# Mutating a nanobody against an Hpt domain

Our target is an Hpt domain-containing protein from Enterobacteriaceae.

Target sequence: MSETSRAAFDEKRLAVLAQGNRSLMLTALRDAQRENRRDLEAARVAAREENYPSVKHHIHRLNGTAQLLGANELVNIAQRLEDRLPDAISTTELINVLDQIESSLNKLEQSIECFQS

Starting nanobody, numbered sequentially along the chain: QVQLVETGGGLVQAGGSLRLSCAASGRTTDTTVMAWFRQAPGTEREFVALILGESFKIYADSVKGRFVISRDNDKNMAYLQMNSLKSEDTAIYYCGALRPKPGTGGGPGSLEFYWGQGTQVTVSS

Backbone model:
């Protein structure tokens, strides 16, 4: 039953780090999500200001945090966006990808909520 | 391909301090996770701390408030400042880095931790 759960993060990697300590795993997940939300908001602000190098900076940070969690969907979206910044993306495409990142963060949040219950 | 070398271990009195260093060979970036684990005789390896970038840090509850992890990406170094040491902190301390497996092209499913050989920390009462 539990082994068929579709987690948006790599529970096995986190369990190795935490030696199976669920409280530490939850701390890592919650802290990473907090940082991801801050970086997404900063990226949205930078995008509205057409400060594409700053968008790249925040997406780079978000990509790293997503890699720690093994959040594969989020990593793929963030990496593709980062590769196109600052020069190879329109503002319209940028906003669309930031919305995809937010959707992926929402899925990750739901997976974290399931993990803690 | 990636090698990690820990230094700075030694014998210290309880209440004392030590600073561990970890030199990584090969290129790392600020998105490379670096971590410290420890293992005392007869126990399983225990997570101590990790760092991603300059400011995202996670500590085990047993060391929070006493240990500080940091890094210098220009020198490929990670550090663990250990304060208020207790006899329970006696262990071999290992540095780790989360890196792509060689030859996999580097996706999230291809990452694994690489470990150093460890450095002994002994806290006497």
């Amino acid at each position: 039953m539990s082994e068929t759960s579709r987690a948006a993060f790599d529970e096995k990697r986190l369990a190795v780090l935490a030696q199976g300590n669920r409280s530490l795993m939850l701390t890592a997940l919650r802290d990473a999500q907090r940082e991801n939300r801050r970086d997404l908001e900063a990226a949205r602000v930078a995008a509205r200001e057409e400060n594409y190098p700053s968008v790249k900076h925040h997406i780079h940070r978000l990509n790293g945090t997503a890699q720690l969690l093994g959040a594969n969907e989020l990593v793929n979206i963030a990496q593709r966006l980062e590769d196109r910044l600052p020069d190879a993306i329109s503002t319209t495409e940028l906003i669309n990808v930031l919305d995809q990142i937010e959707s992926s963060l929402n899925k990750l949040e739901q997976s974290i909520e399931c993990f803690q219950s | 391909q990636v090698q990690l070398v820990e230094t700075g271990g030694g014998l210290v009195q309880a209440g004392g301090s030590l600073r561990l260093s970890c030199a990584a060979s090969g290129r790392t970036t600020d998105t490379t996770v670096m971590a410290w684990f420890r293992q005392a005789p007869g126990t399983e390896r225990e997570f101590v701390a990790l760092i991603l970038g300059e400011s995202f840090k996670i500590y085990a509850d047993s060391v929070k408030g006493r240990f500080v992890i940091s890094r210098d990406n220009d020198k490929n170094m990670a550090y663990l400042q250990m304060n208020s040491l207790k006899s329970e902190d006696t262990a071999i301390y290992y540095c780790g880095a989360l890196r792509p497996k060689p030859g996999t092209g580097g996706g999230p499913g291809s990452l694994e931790f690489y470990w150093g050989q460890g450095t002994q920390v002994t806290v006497s009462s």

All structures and outcomes here are model predictions, and none has been checked by experiment.

## Trial 1: L50Y+Y59W

We begin with L50Y+Y59W in CDR2, which is predicted to be very damaging. L50 rests against target L68, while Y59 only grazes target L24. The larger rings may crowd the interface, but the variant cannot be placed reliably, so the starting design remains our template.

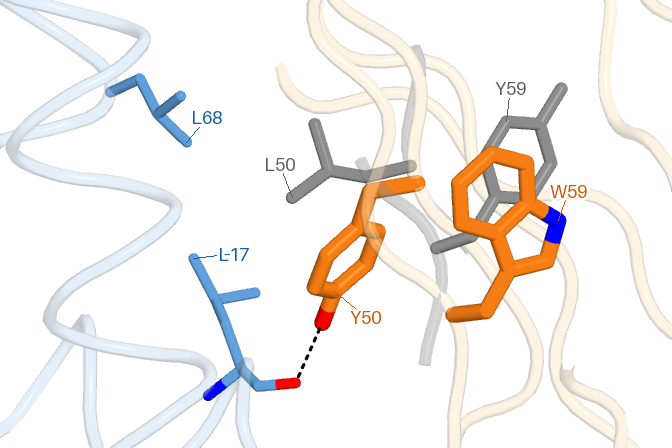
L50Y+Y59W near target L17 and L68, with old side chains gray, new ones orange and target residues blue. The close-ups each come from a single predicted structure, whose polar contacts are dashed; the text counts only contacts that most of the models share.

## Trial 2: D30L+F56M

D30L+F56M ranks far worse. In CDR1, D30 hydrogen-bonds to target H60; in CDR2, F56 lies across target D31, A32, E35 and L68. We lose a polar group and a broad ring together, and no dependable pose shows which matters.

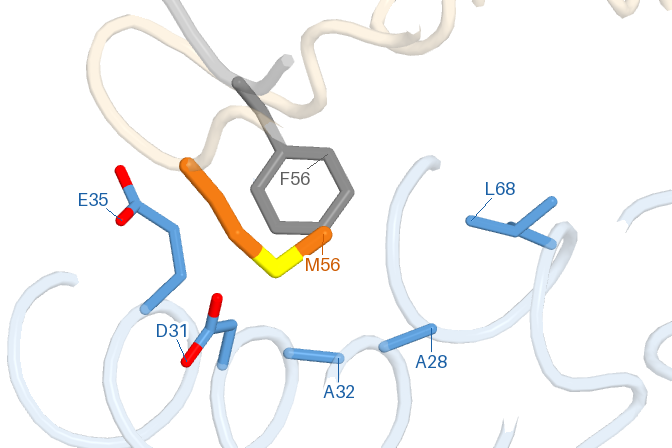
F56M with target D31, A32, E35 and L68.

## Trial 3: L50I+F56T+L98S+L111S

L50I+F56T+L98S+L111S is computed to be highly unfavorable, with the binding mode uncertain. Besides altering CDR2, it replaces CDR3's L98, which brushes target L68, and L111, which leans on target R13. Shedding so much nonpolar surface is a plausible cause.

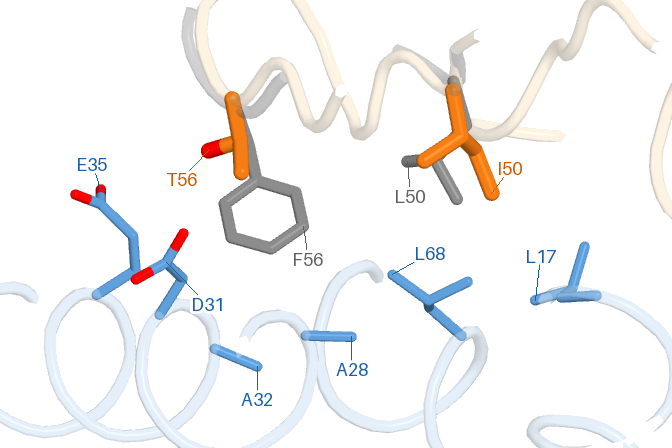
F56T+L50I overlaid on the template's pose, near target L17, E35 and L68.

## Trial 4: T31V+T104P+P108S+G109D

For T31V+T104P+P108S+G109D, the prediction is much weaker binding. T31 originally meets target H60 and G64. P108 touches target N72 and V75, and its backbone hydrogen-bonds to target R13. Changing proline and glycine content could reshape CDR3, though no trustworthy pose confirms this.

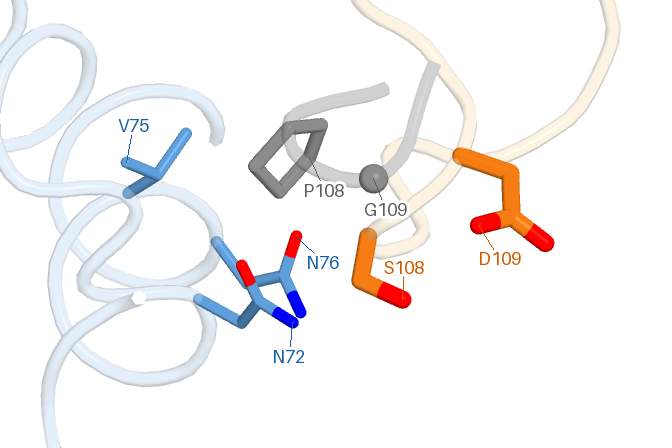
P108S+G109D overlaid on the template's pose, beside target N72, V75 and N76.

## Trial 5: D30P+F56P

D30P+F56P ranks worse and yields no convincing pose. Proline offers neither D30's carboxylate for target H60 nor F56's ring, and it may also strain these loops.

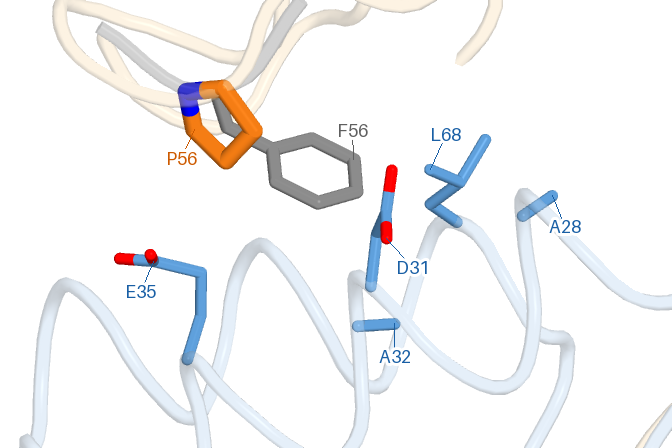
F56P overlaid on the template's pose, with target D31, A32, E35 and L68.

## Trial 6: P102L+P108V

P102L+P108V, in CDR3, is predicted to be advantageous and becomes the template. P102 had no lasting contact, whereas leucine reaches target Q67 and Q79. V108 keeps target N72 and V75, adds G70, and makes its backbone hydrogen bond with N72, while binder G109 takes over the bond to target R13. Replacing the prolines probably lets the loop settle closer.

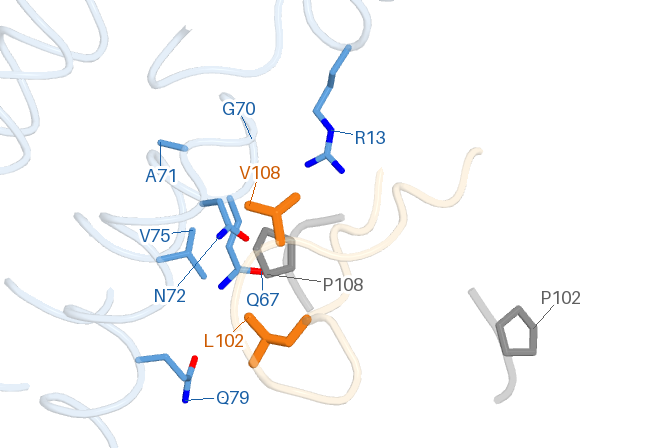
P108V+P102L among target Q67, N72, V75 and Q79.

## Trial 7: G105H+G106Y

G105H+G106Y is predicted to weaken binding. Both CDR3 glycines skimmed target N76. H105 finds no partner, while Y106 contacts target Q79 and hydrogen-bonds to target D83. But notice that binder L102 loses target Q67 and Q79: the new contacts may displace more useful ones.

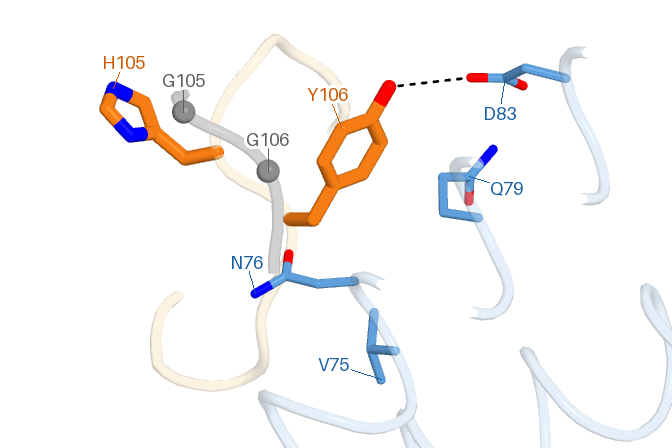
G106Y+G105H near target N76, Q79 and D83.

## Trial 8: F56N+L102T+G106D

F56N+L102T+G106D is predicted to be very harmful. The nanobody adopts another pose, with N56 just brushing target Q19, and T102 and D106 unengaged. The larger hydrophobic side chains may have been holding the earlier orientation.

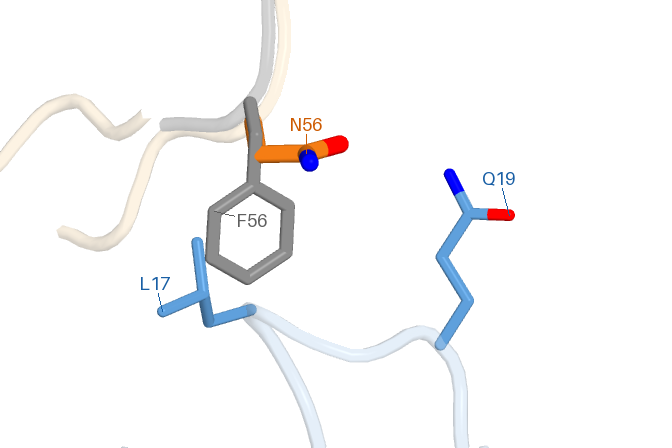
F56N near target L17 and Q19, with the old binder overlaid on the new pose.

## Trial 9: D30A+L52V

D30A+L52V is predicted to be tolerated, with no clear gain, so we keep the template. Alanine gives up the hydrogen bond to target H60, which therefore seems dispensable. In CDR2, the shorter V52 retains target L68 and trades T65 for G64.

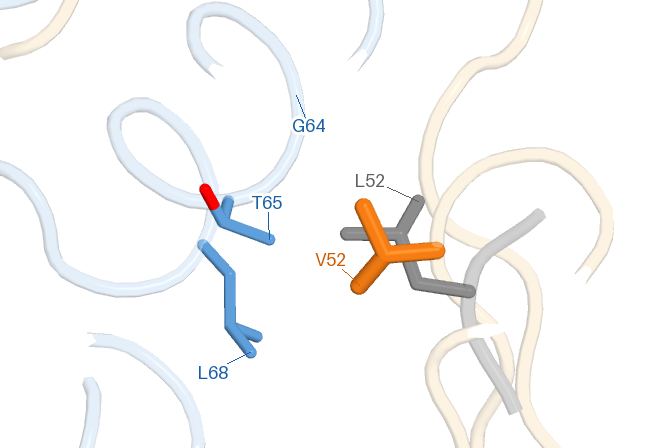
L52V against target G64, T65 and L68.

## Trial 10: T31N+G53R+S55D+P100L

T31N+G53R+S55D+P100L ranks better, and we carry it forward. In CDR2, R53 hydrogen-bonds to target T65 and the backbone of target R61, where glycine offered nothing. D55 turns serine's hydrogen bond with that arginine into a salt bridge. In CDR3, L100 adds target L68 to proline's contact with Q67, and N31 settles against target G64.

Together these apparently outweigh two possible repulsions: binder R53 near target R61, and binder D55 near target E35.

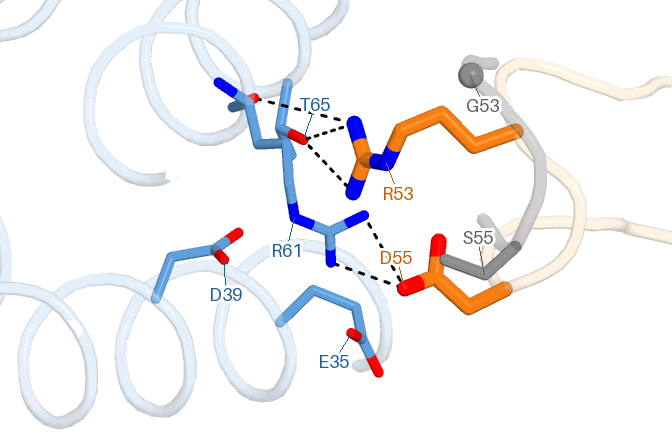
G53R+S55D with target E35, D39, R61 and T65.

## Trial 11: I58E+L102F

I58E+L102F is computed to be strongly unfavorable, and the model cannot settle on a pose. CDR2's I58 sits against target L24 and A28, a nonpolar patch where a carboxylate would probably be costly. The phenylalanine, replacing leucine beside target Q67 and Q79, may share the blame.

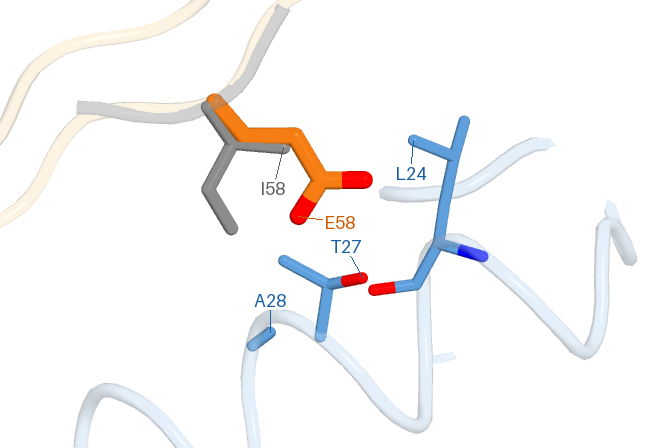
I58E overlaid on the template's pose, by target L24, T27 and A28.

## Trial 12: G106E+G107S+V108S+F113W

G106E+G107S+V108S+F113W ranks about level with the template, which stays. E106 and S107 make no persistent contacts. S108 loses target G70 but keeps V75 and hydrogen-bonds to N72 and R13. Near the end of CDR3, W113 shifts from target L17 to V16 and bonds to the backbone of target R13. Gains and losses seem to cancel.

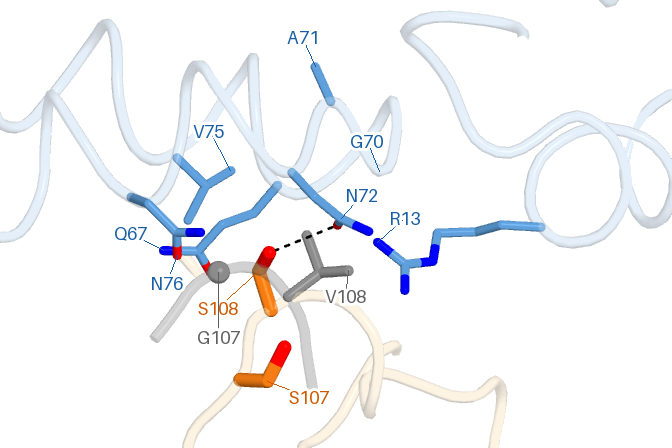
V108S+G107S near target R13, N72, V75 and N76.

## Trial 13: F56W+K57R+L102F+G106P

F56W+K57R+L102F+G106P ranks far worse. Tryptophan preserves phenylalanine's contacts and adds target E35, while R57 and P106 touch nothing consistently. F102 exchanges target Q67 and Q79 for V75. That shift or a stiffer CDR3 could hurt, but the contacts hardly explain so large a drop.

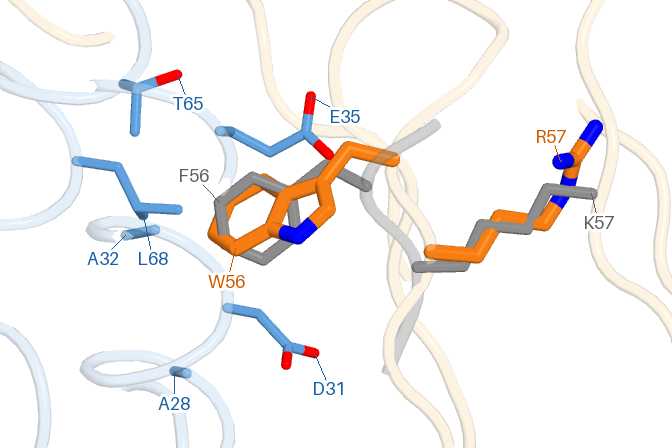
F56W+K57R beside target D31, A32, E35 and L68.

## Trial 14: T28I+K57T+V108S

T28I+K57T+V108S is predicted to be harmless but no improvement, and we leave it behind. Binder position 28 stays off the interface, and 57 still only grazes target D31. S108 sheds valine's nonpolar contacts yet keeps the backbone bond to target N72, suggesting that valine itself is not essential.

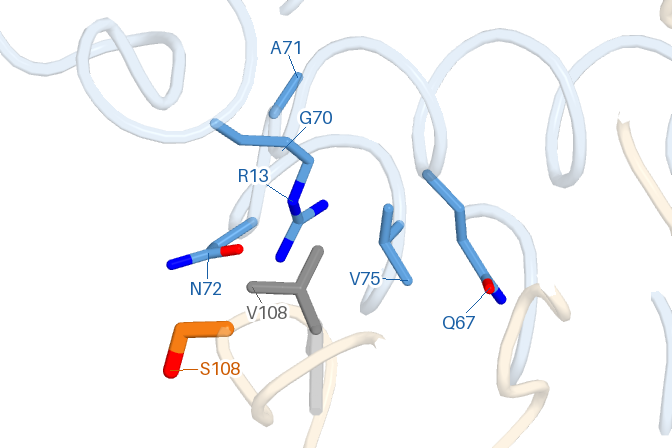
V108S with target G70, N72 and V75.

## Trial 15: L111N+F113Y

L111N+F113Y is predicted to strengthen binding, giving us a new template. Leucine merely rested against target R13; asparagine hydrogen-bonds to it, likely a better match for an arginine. Y113 moves from target L17 to V16. Farther away, binder R53 gains a salt bridge with target D39, though several backbone hydrogen bonds disappear.

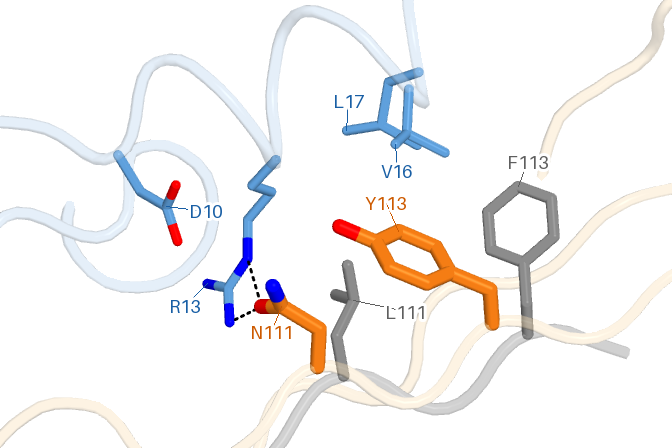
F113Y+L111N near target D10, R13, V16 and L17.

## Trial 16: R53Q+L98V+L102F

R53Q+L98V+L102F is predicted to be damaging. Glutamine reaches the backbone of target H60 but forfeits the salt bridge to D39 and the hydrogen bond to T65. V98 keeps target L17 and loses R13. F102 actually broadens its contacts, adding target N63 and V75, evidently without rescuing the combination.

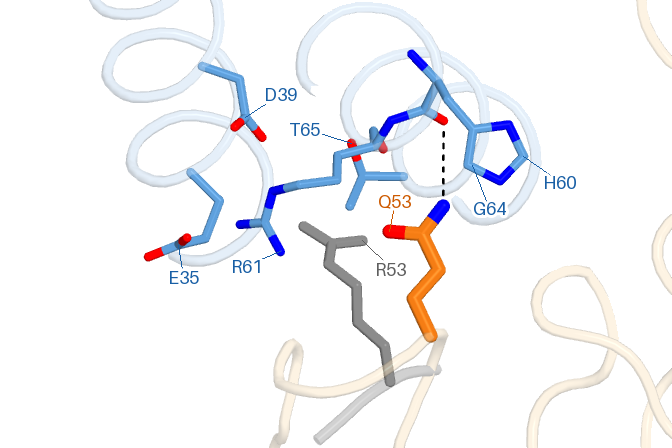
R53Q among target D39, H60, R61 and T65.

## Trial 17: N31S+G107T+G109D

N31S+G107T+G109D is predicted to be helpful and joins the template. The mutated residues' contacts do not explain why: S31 skims target H60, G64 and Q67 as asparagine did, T107 grazes target N76, and D109 has no regular partner. The benefit may be indirect, since binder L50, L52 and F56 gain target L17, L68 and T65, respectively.

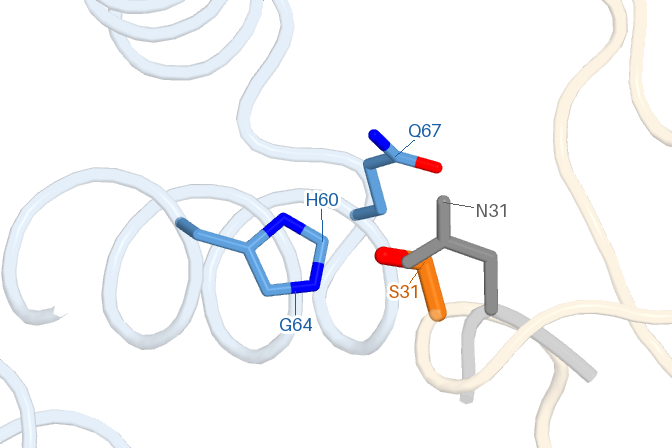
N31S near target H60, G64 and Q67.

## Trial 18: V33T+L50Y

V33T+L50Y ranks worse, so the template stands. CDR1's V33 nestled against target L68, which the more polar threonine only brushes. Y50 keeps target L17 and adds L68, but framework R45 loses its hydrogen bond to target Q19. The tyrosine may be too bulky, though we never see it changed alone.

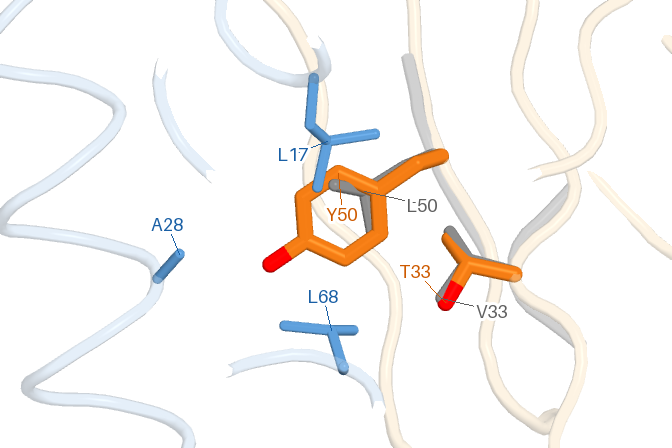
L50Y+V33T with target L17, A28 and L68.

## What the predictions favor

The best design combines the mutations from trials 6, 10, 15 and 17. It ranks far better than the start, with a confidently predicted interface.

Final sequence: QVQLVETGGGLVQAGGSLRLSCAASGRTTDSTVMAWFRQAPGTEREFVALILREDFKIYADSVKGRFVISRDNDKNMAYLQMNSLKSEDTAIYYCGALRLKLGTGGTVDSNEYYWGQGTQVTVSS

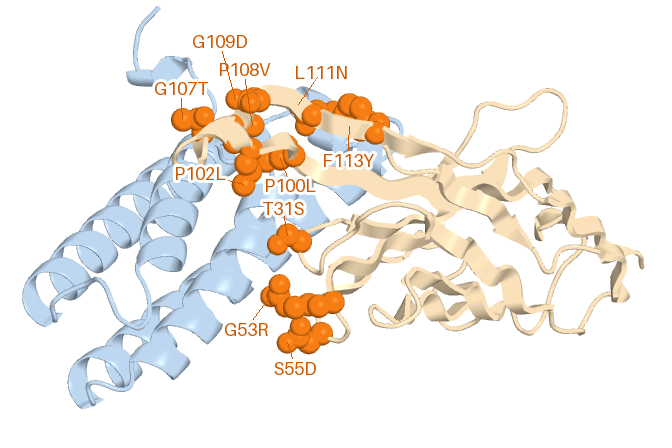
The final complex, target pale blue and binder pale orange, with side chains that differ from the start as orange spheres.

So what does this target want? Mutations always came in groups, so each preference is an inference. The predictions favor hydrophobic cover at the center: binder V33, L52 and F56 over target L68, binder L50 and L98 over target L17, and binder I58 over target T27 and A28. Framework F47 extends this to target A18 and L24, and binder Y113 and W115 cover target V16.

Beside that core, they favor opposite charges in CDR2. In the final model, binder R53 pairs with target E35, and binder D55 with target R61. In CDR3, they favor leucines at 100 and 102, reaching target Q67, V75 and Q79, and a polar N111 hydrogen-bonding to target D10 and R13. Position 108 accepts valine or serine beside target N72.

Finally, the predictions argue against replacing binder F56, putting tyrosine at 50 or phenylalanine at 102, charging 58, or enlarging both glycines at 105 and 106. Every variant with one of those changes ranks worse, even those that gain contacts.